Biochemist: Which surface of the target does this nanobody cover? The target is a 4'-phosphopantetheinyl transferase domain-containing protein from Rhodanobacteraceae.

Target sequence: MLPVGRHGALRFNWSHSGERALVAVARSVQPGIDLEHRARRTRDVQALARRFFAEAEATALARCDDAGRPLHFLRLWTAKEALLKAQGRGLAFGMDRVAVSVGPGAPELLAFEGEALEDWHLKELICDEAWVAALAWRGQPMEVRWRGDFE

Starting nanobody: QVQLVETGGGLVQTGGSLRLSCKASGRTDGILMTGWFRQAPGKERDFVAKILISLDLATYADSVKGRFTISRDNASNMVYLLMNNLKPEDTAVYYCAALVYRRLRNGGKKNTVYWGQGTQVTVSS

Here is the predicted structure of the unmutated complex.
Amino acid sequence: MLPVGRHGALRFNWSHSGERALVAVARSVQPGIDLEHRARRTRDVQALARRFFAEAEATALARCDDAGRPLHFLRLWTAKEALLKAQGRGLAFGMDRVAVSVGPGAPELLAFEGEALEDWHLKELICDEAWVAALAWRGQPMEVRWRGDFE
Amino acid sequence: QVQLVETGGGLVQTGGSLRLSCKASGRTDGILMTGWFRQAPGKERDFVAKILISLDLATYADSVKGRFTISRDNASNMVYLLMNNLKPEDTAVYYCAALVYRRLRNGGKKNTVYWGQGTQVTVSS
């Protein structure tokens, strides 16, 4: 349930993994956020990407070192989940209909079927030894501000 | 073709627990994700939970987080929804859904969602 303020509704999305959670709050846009713990089992991620992700993503992932491939898969998953949560179309919109870059730099939105890419914003919030998190929204560019500790 | 059959529905008191089961049969090797949805009378079908089968990555609707757990049995084509601390507003027909990918002849991919027939969950005061 989204709270309603004096001059419009605040919009929320949240994600948790293990004992940690992130909540994204925005006025004027619907945010999507996803948080994942790196300790998740990551076997056979290349086969999953070939069947589940966009072809360009699976190809790029195949070129990663074996040691790094599970992290890059999780970065893709996390970014794509944030985008799909912000889009709001649910399970039937396939993960292969959105494509995000694979590489050492910040993930970038490359394709999103039925969407104008210039309207969409994607930020990787966390990518450290334990956690990956991403935030997405549609609309105006906006400044992202942290509130509180990550717990 | 994928067939999904839900079982485990029924009548339960407020605060109680129930476990729903979803058995997949047919061409199940293409299933990448299974989920649960529910539909209360006069309402749209709402997302409840989903799980990426191979990695056990689970996502929940805000209204059920901390109370419901989606899981799978690695020896069978079974997906479960454990529902704890049930409330009257959880009363609905619960549907299992499976997302299946297949590659098209033109090099593209197509996702298809298959649905079960549903199982009734009623939570009494």
């Amino acid at each position: 349930m989204l709270p309603v303020g004096r001059h419009g509704a605040l919009r929320f999305n949240w994600s948790h993994s293990g004992e940690r959670a992130l909540v994204a709050v925005a006025r004027s846009v619907q945010p999507g956020i996803d948080l994942e713990h790196r300790a998740r089992r990551t076997r056979d991620v290349q086969a999953l990407a070939r069947r589940f992700f966009a072809e360009a993503e699976a190809t790029a992932l195949a070129r990663c070192d074996d040691a790094g491939r599970p992290l890059h898969f999780l970065r893709l998953w996390t970014a794509k989940e944030a985008l799909l949560k912000a889009q709001g179309r649910g399970l039937a919109f396939g993960m292969d209909r959105v494509a995000v870059s694979v590489g050492p730099g910040a993930p970038e939105l490359l394709a999103f079927e039925g969407e104008a890419l210039e309207d969409w914003h994607l930020k990787e919030l966390i990518c450290d030894e334990a956690w990956v998190a991403a935030l997405a929204w549609r609309g105006q560019p906006m400044e992202v501000r942290w509130r509180g500790d990550f717990e | 073709q994928v067939q999904l059959v839900e079982t485990g529905g029924g009548l339960v008191q407020t605060g109680g627990s129930l476990r729903l089961s979803c058995k997949a049969s047919g061409r199940t090797d293409g299933i990448l994700m299974t989920g649960w949805f529910r539909q209360a009378p006069g309402k749209e079908r709402d997302f409840v939970a989903k799980i990426l089968i191979s990695l056990d990555l689970a996502t929940y609707a805000d209204s059920v987080k901390g109370r419901f757990t989606i899981s799978r049995d690695n020896a069978s084509n079974m997906v479960y929804l454990l529902m704890n601390n049930l409330k009257p507003e959880d009363t609905a027909v619960y549907y299992c859904a499976a997302l299946v990918y297949r590659r098209l002849r033109n090099g593209g991919k197509k996702n298809t969602v298959y649905w079960g027939q549903g199982t009734q969950v009623t939570v009494s005061s």

Structural biologist: A largely helical face bearing the target's Leu48, Arg51, Phe52, Phe73, Trp77 and Glu81, plus a loop around Ala92 and a strand at Trp14. The structures are computed, and every change in binding is a prediction rather than a measurement. Numbering is sequential along each chain, not by an antibody scheme.

Biochemist: Substitutions are in the binder, and each trial is compared with the best design so far, the reference. Is the interaction likely to be reinforced by p.Ser54Met/p.Asn111Ser?

Structural biologist: No, likely undermined. Ser54 in CDR2 rests against the target's Leu48, while Asn111 in CDR3 has no steady partner. The variant has no reliable placement, so its new contacts are unknown. Methionine may be too long for the space beside Leu48.

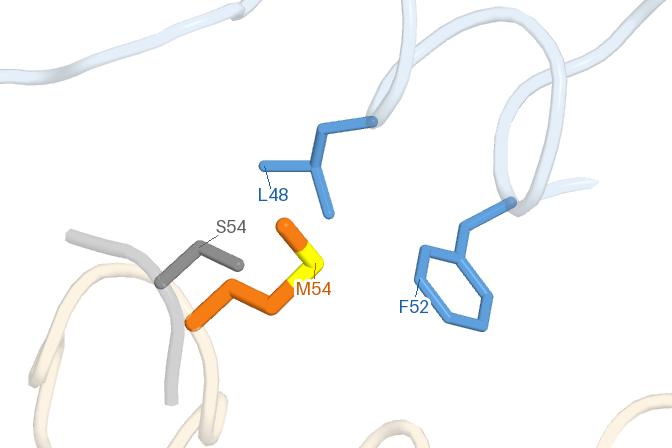
Close-up of p.Ser54Met near the target's Leu48 and Phe52, with the old side chain gray, the new one orange and target residues blue. Here and below, any dashes link polar atoms that lie close in one sampled model; the discussion ignores those that don't recur across predictions.

Biochemist: Does p.Lys50Tyr/p.Tyr101Asn gain or lose predicted affinity?

Structural biologist: It loses affinity. The binder's Lys50 in CDR2 forms a salt bridge with the target's Glu81, and Tyr101 in CDR3 lies against the target's Arg51. The variant's pose is uncertain, but tyrosine cannot supply that charge and asparagine offers arginine no ring, so either could be responsible.

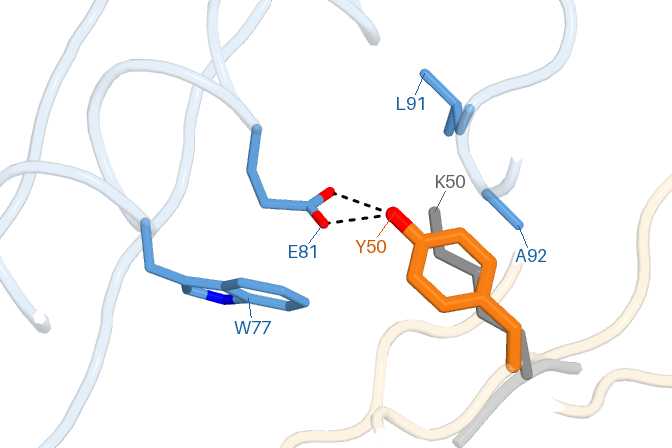
Close-up of p.Lys50Tyr with the target's Trp77, Glu81, Leu91 and Ala92.

Biochemist: Does p.Tyr101His/p.Asn111Phe push computed affinity up or down?

Structural biologist: Down, with no dependable pose. Histidine's smaller ring may cover the target's Arg51 less well than Tyr101 does. Phenylalanine also adds bulk where Asn111 has no steady contact, and I cannot separate the effects.

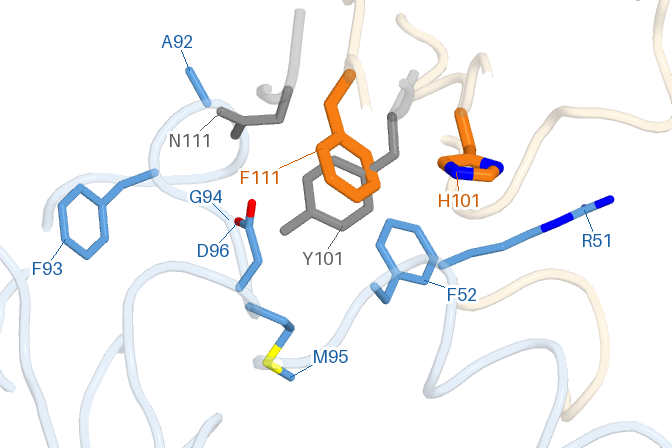
Close-up of p.Tyr101His/p.Asn111Phe with the target's Arg51, Phe52 and Ala92 through Asp96.

Biochemist: Does p.Ala58Thr/p.Lys110Glu lose or gain affinity relative to the reference?

Structural biologist: It is predicted to lose affinity, and its position on the target is unresolved. Neither Ala58 in CDR2 nor Lys110 in CDR3 steadily touches the target, so the contacts do not explain this.

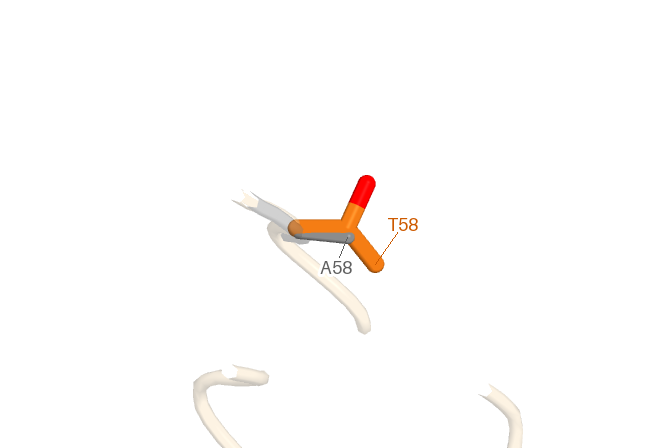
Close-up of p.Ala58Thr, laid onto the earlier design's pose, with no target residue near enough to draw.

Biochemist: Is p.Tyr101Gln/p.Asn111Gly expected to outperform the reference in binding?

Structural biologist: No, it should underperform, and it finds no convincing pose. Glycine may loosen CDR3, while glutamine removes the ring beside the target's Arg51. Each Tyr101 replacement so far accompanies a decline, which suggests the ring matters, though none comes alone.

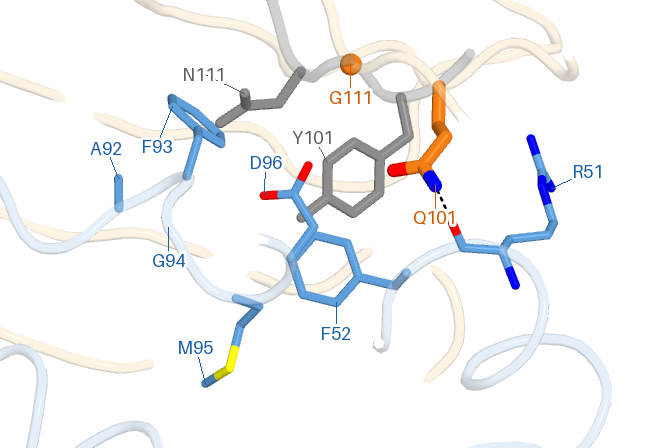
Close-up of p.Tyr101Gln/p.Asn111Gly with the target's Arg51, Phe52 and Ala92 through Asp96.

Biochemist: After p.Leu52Glu/p.Tyr101Lys, does the binder attach better?

Structural biologist: No, far less well in the prediction. The binder's Leu52 in CDR2 nestles against the target's Phe52 and Trp77. The new arrangement is uncertain, but glutamate would bring charge into that greasy patch, and lysine would put a positive charge beside the target's Arg51.

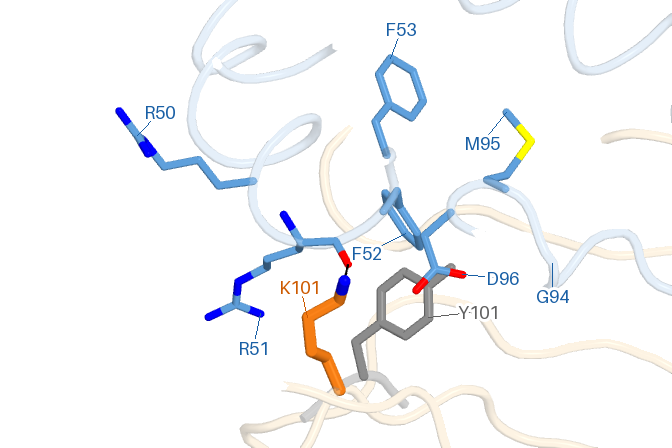
Close-up of p.Tyr101Lys with the target's Arg50 through Phe53 and Gly94 through Asp96.

Biochemist: Is the interaction likely to be reinforced by p.Asn111His/p.Val113Pro?

Structural biologist: Yes, likely reinforced, and greatly. Where Asn111 has no steady partner, His111 hydrogen-bonds to the target's Arg51 backbone and Asp96, and sits against Phe52 and Asp96. Also in CDR3, Val113's contact with the target's Ala92 gives way to Pro113 grazing Phe93.

Histidine combines a flat ring with hydrogen-bonding nitrogens, which serine, phenylalanine and glycine do not, and that may suit this mixed site. Proline could also help by stiffening the loop. Both carry forward in the new reference.

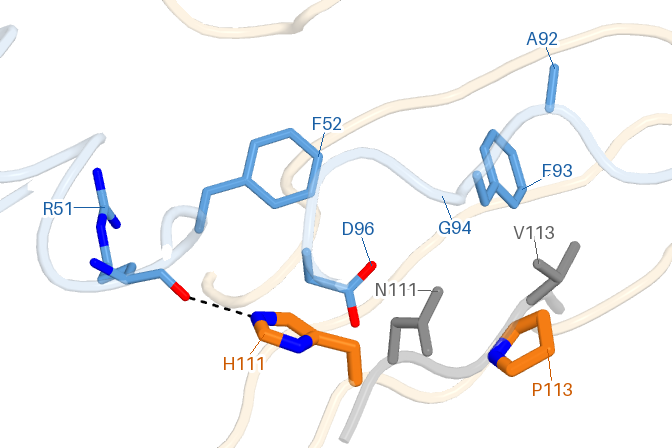
Close-up of p.Asn111His/p.Val113Pro with the target's Arg51, Phe52, Ala92, Phe93 and Asp96.

Biochemist: Does p.Leu57Arg/p.Ala98Val gain or lose predicted affinity?

Structural biologist: It loses a great deal, and cannot be placed with confidence. Leu57 in CDR2 leans on the target's Trp77, and Ala98 in CDR3 just brushes the target's Phe93. Arginine may be a poor substitute for that compact nonpolar contact, or valine may crowd the base of CDR3.

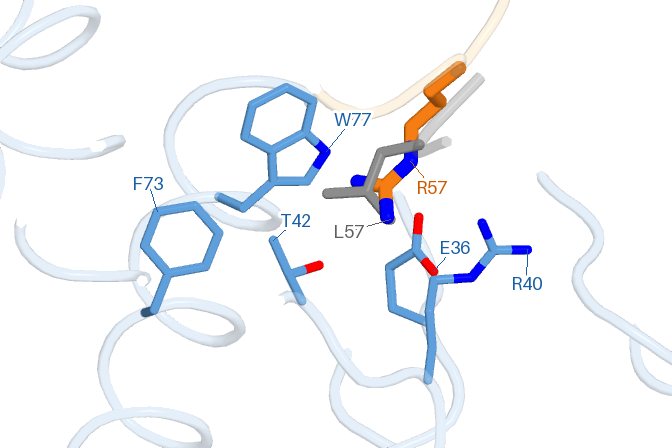
Close-up of p.Leu57Arg with the target's Glu36, Arg40, Thr42, Phe73 and Trp77.

Biochemist: Does p.Leu52Phe/p.Leu55Val push computed affinity up or down?

Structural biologist: Sharply down. The binder's Leu52 touches the target's Leu48, Phe52 and Trp77, while Leu55, also in CDR2, meets Thr42, Val45, Leu48 and Phe73. No trustworthy pose emerges. Both replacements remain hydrophobic, so I suspect shape: phenylalanine is bulkier and valine has less reach.

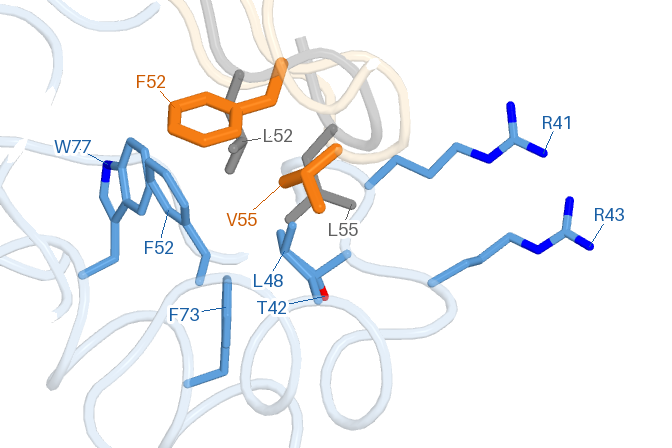
Close-up of p.Leu52Phe/p.Leu55Val with the target's Thr42, Leu48, Phe52, Phe73 and Trp77.

Biochemist: Relative to the reference, does p.Leu57Glu/p.Thr59Tyr lose or gain affinity?

Structural biologist: A large loss is predicted, with the binding mode unsettled. Leu57 covers the target's Trp77, and Thr59 in CDR2 hydrogen-bonds to the target's Glu81. Tyrosine would carry its hydroxyl much farther out. Variants with either charge at binder position 57 now fare badly, consistent with a nonpolar preference, though each has another substitution.

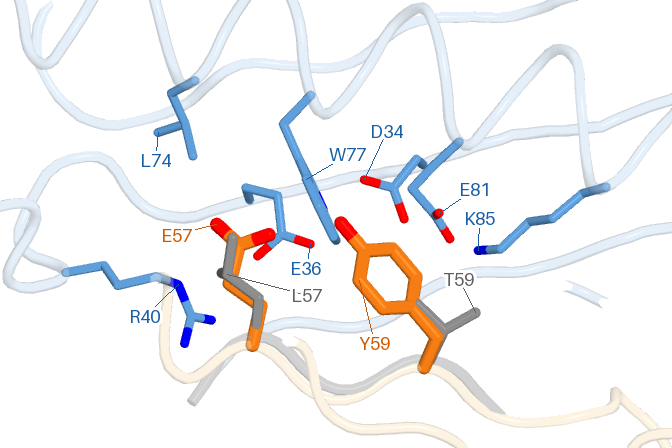
Close-up of p.Leu57Glu/p.Thr59Tyr, laid onto the earlier design's pose, with the target's Glu36, Arg40, Trp77, Glu81 and Lys85.

Biochemist: Is p.Met33Lys/p.Pro113Arg expected to outperform the reference?

Structural biologist: No, it should bind far more weakly, and its docking is unreliable. Met33 in CDR1 lies among the target's Phe52, Trp77 and Phe93, whereas Pro113 only skims Phe93. Lysine would probably bury a charge among those rings, and arginine gives up proline's rigidity.

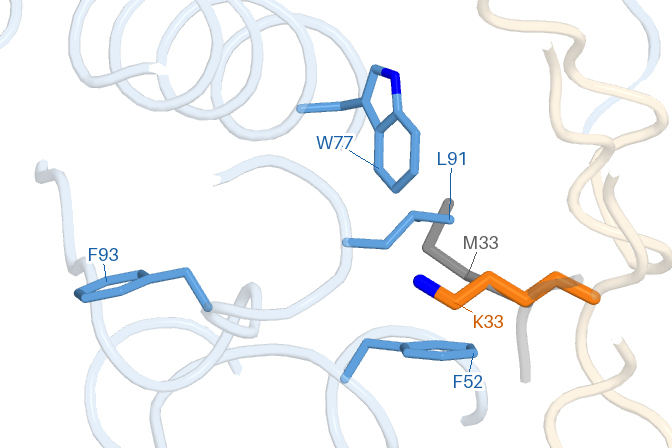
Close-up of p.Met33Lys with the target's Phe52, Trp77, Leu91 and Phe93.

Biochemist: After p.Ser54Ala/p.Asp56Gly, does the binder attach better?

Structural biologist: Yes, it is predicted to attach better. In this reference Ser54 only grazes the target's Leu48, whereas Ala54 settles against it. Asp56 in CDR2 has no steady contact, and Gly56 lightly touches the target's Arg40. A small nonpolar group may suit Leu48 where the longer methionine does not, and glycine may ease the CDR2 turn. The credit cannot be divided, and both join the reference.

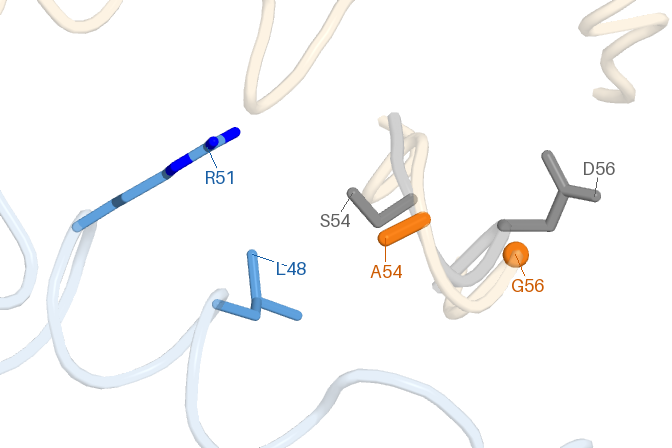
Close-up of p.Ser54Ala/p.Asp56Gly with the target's Leu48 and Arg51.

Biochemist: Is the interaction likely to be reinforced by p.Leu52Ile/p.Lys109Gly?

Structural biologist: No, likely badly undermined, with no clear pose. The binder's Leu52 now contacts the target's Leu48, Phe52, Phe73 and Trp77, where isoleucine's earlier branch may fit poorly. Lys109 in CDR3 hydrogen-bonds to the backbone of the target's Arg50 and Phe53 and rests on Arg51. Glycine has no side chain to reach there.

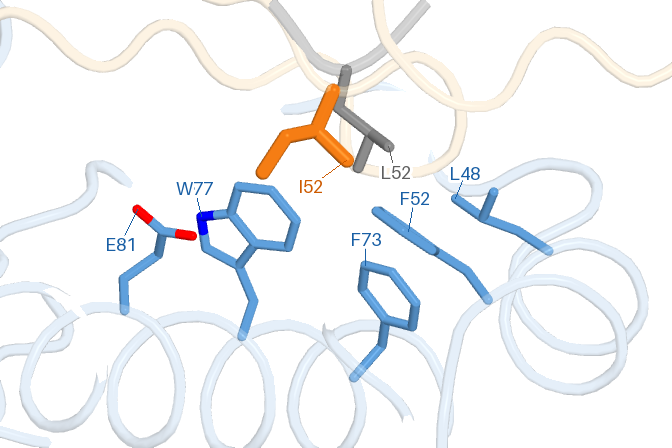
Close-up of p.Leu52Ile, laid onto the earlier design's pose, with the target's Leu48, Phe52, Phe73, Trp77 and Glu81.

Biochemist: Does p.Lys50Ile/p.His111Gln gain or lose predicted affinity?

Structural biologist: It loses heavily, and its orientation is in doubt. Isoleucine, like tyrosine, cannot replace Lys50's salt bridge to the target's Glu81. His111 bonds to the target's Arg51 backbone and lies against Phe52 and Asp96. Glutamine can hydrogen-bond but lacks the ring, so both changes may cost something.

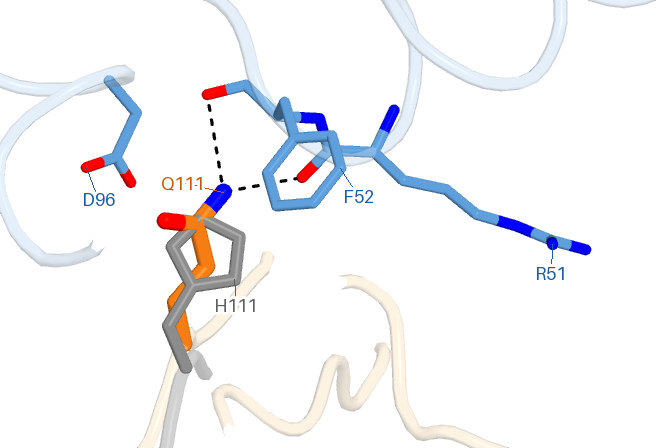
Close-up of p.His111Gln with the target's Arg51, Phe52 and Asp96.

Biochemist: Does p.Leu55Asp/p.His111Glu push computed affinity up or down?

Structural biologist: Far down, with no credible placement. Aspartate would set a charge where Leu55 meets the target's Leu48 and Phe73. Glutamate would face the target's Asp96, probably repelling it, and could not normally donate histidine's hydrogen bond to the Arg51 backbone.

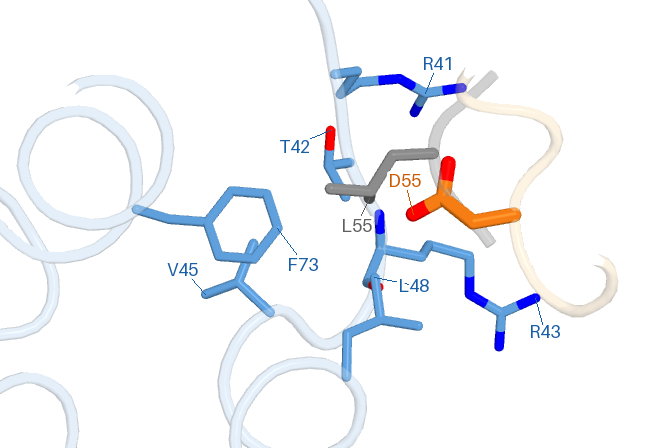
Close-up of p.Leu55Asp with the target's Thr42, Arg43, Val45, Leu48 and Phe73.

Biochemist: Does p.Lys50Arg/p.Arg105Pro lose or gain affinity relative to the reference?

Structural biologist: It is predicted to gain affinity. The binder's Arg50 keeps the lysine's salt bridge to the target's Glu81, and position 105 in CDR3 has no steady contact before or after. Elsewhere, the binder's framework Phe37 shifts from the target's Leu91 to Ala92. Arginine's broader charged group may engage Glu81 better, or proline may steady the loop; the contacts do not decide it. Both are kept in the reference.

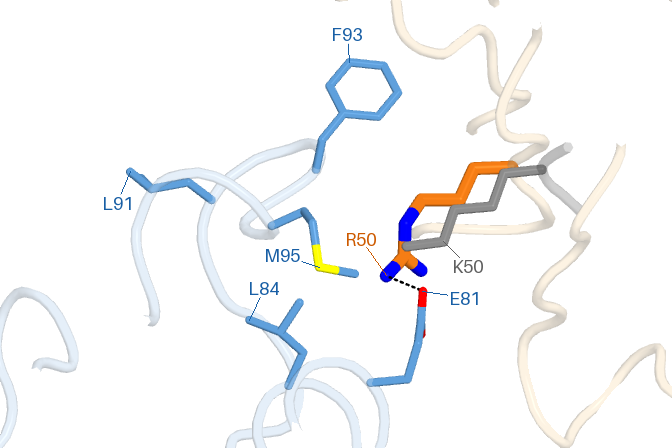
Close-up of p.Lys50Arg with the target's Glu81, Leu84, Leu91, Phe93 and Met95.

Biochemist: Is p.Leu52Phe/p.Leu99His expected to outperform the reference?

Structural biologist: No, it should fall far short, without a well-defined pose. Phenylalanine may again overfill the space Leu52 occupies among the target's Leu48, Phe52, Phe73 and Trp77. Histidine also brings polarity where Leu99 in CDR3 touches the target's Phe52 and Phe93.

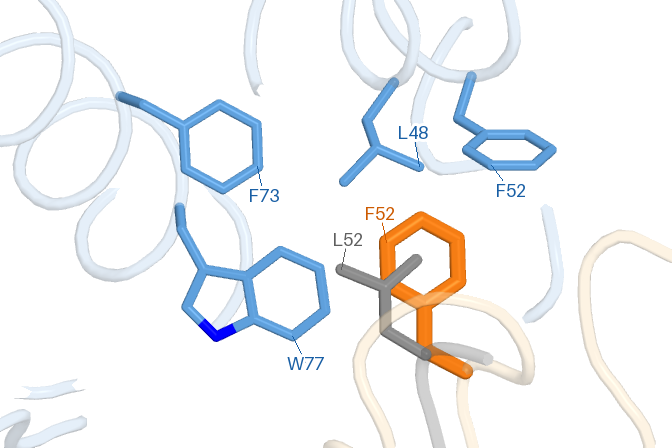
Close-up of p.Leu52Phe with the target's Leu48, Phe52, Phe73 and Trp77.

Biochemist: Which design is best overall?

Structural biologist: The one carrying p.Lys50Arg/p.Ser54Ala/p.Asp56Gly/p.Arg105Pro/p.Asn111His/p.Val113Pro. It is predicted to bind far better than the starting nanobody, with a confidently modelled interface.

Final sequence: QVQLVETGGGLVQTGGSLRLSCKASGRTDGILMTGWFRQAPGKERDFVARILIALGLATYADSVKGRFTISRDNASNMVYLLMNNLKPEDTAVYYCAALVYRRLPNGGKKHTPYWGQGTQVTVSS

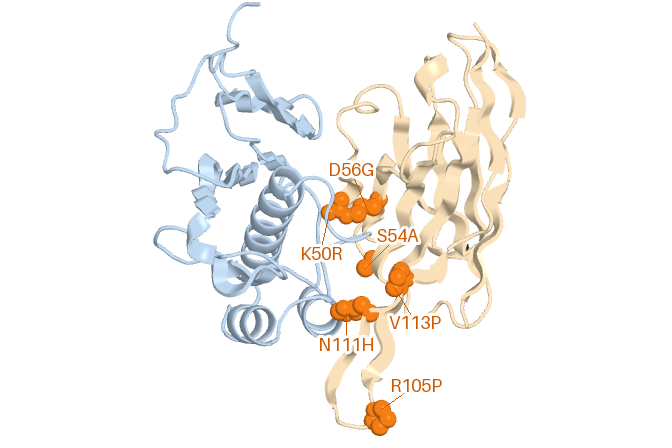
The whole final complex, with the target pale blue, the binder pale orange and side chains that differ from the start as orange spheres.

Biochemist: What does this target want from a binder?

Structural biologist: The predictions favor closely fitted nonpolar side chains over the target's Leu48, Phe52, Phe73, Trp77 and Phe93. The binder supplies Met33, leucines at 52, 55, 57 and 99, and a small alanine at 54.

Around that core, they favor a positive residue at binder position 50 and Thr59's hydroxyl facing the target's Glu81, Tyr101's ring against Arg51, Lys109 reaching the backbone of the target's Arg50 and Phe53, and His111 linking Arg51, Phe52 and Asp96. Gly56, Pro105 and Pro113 accompany gains, perhaps by shaping the binder's loops.

They disfavor charges in the hydrophobic patch, reshaping the binder's Leu52 or Leu55, losing the salt bridge, and an acid facing the target's Asp96. Since every substitution comes paired with another, each single-position preference remains an inference.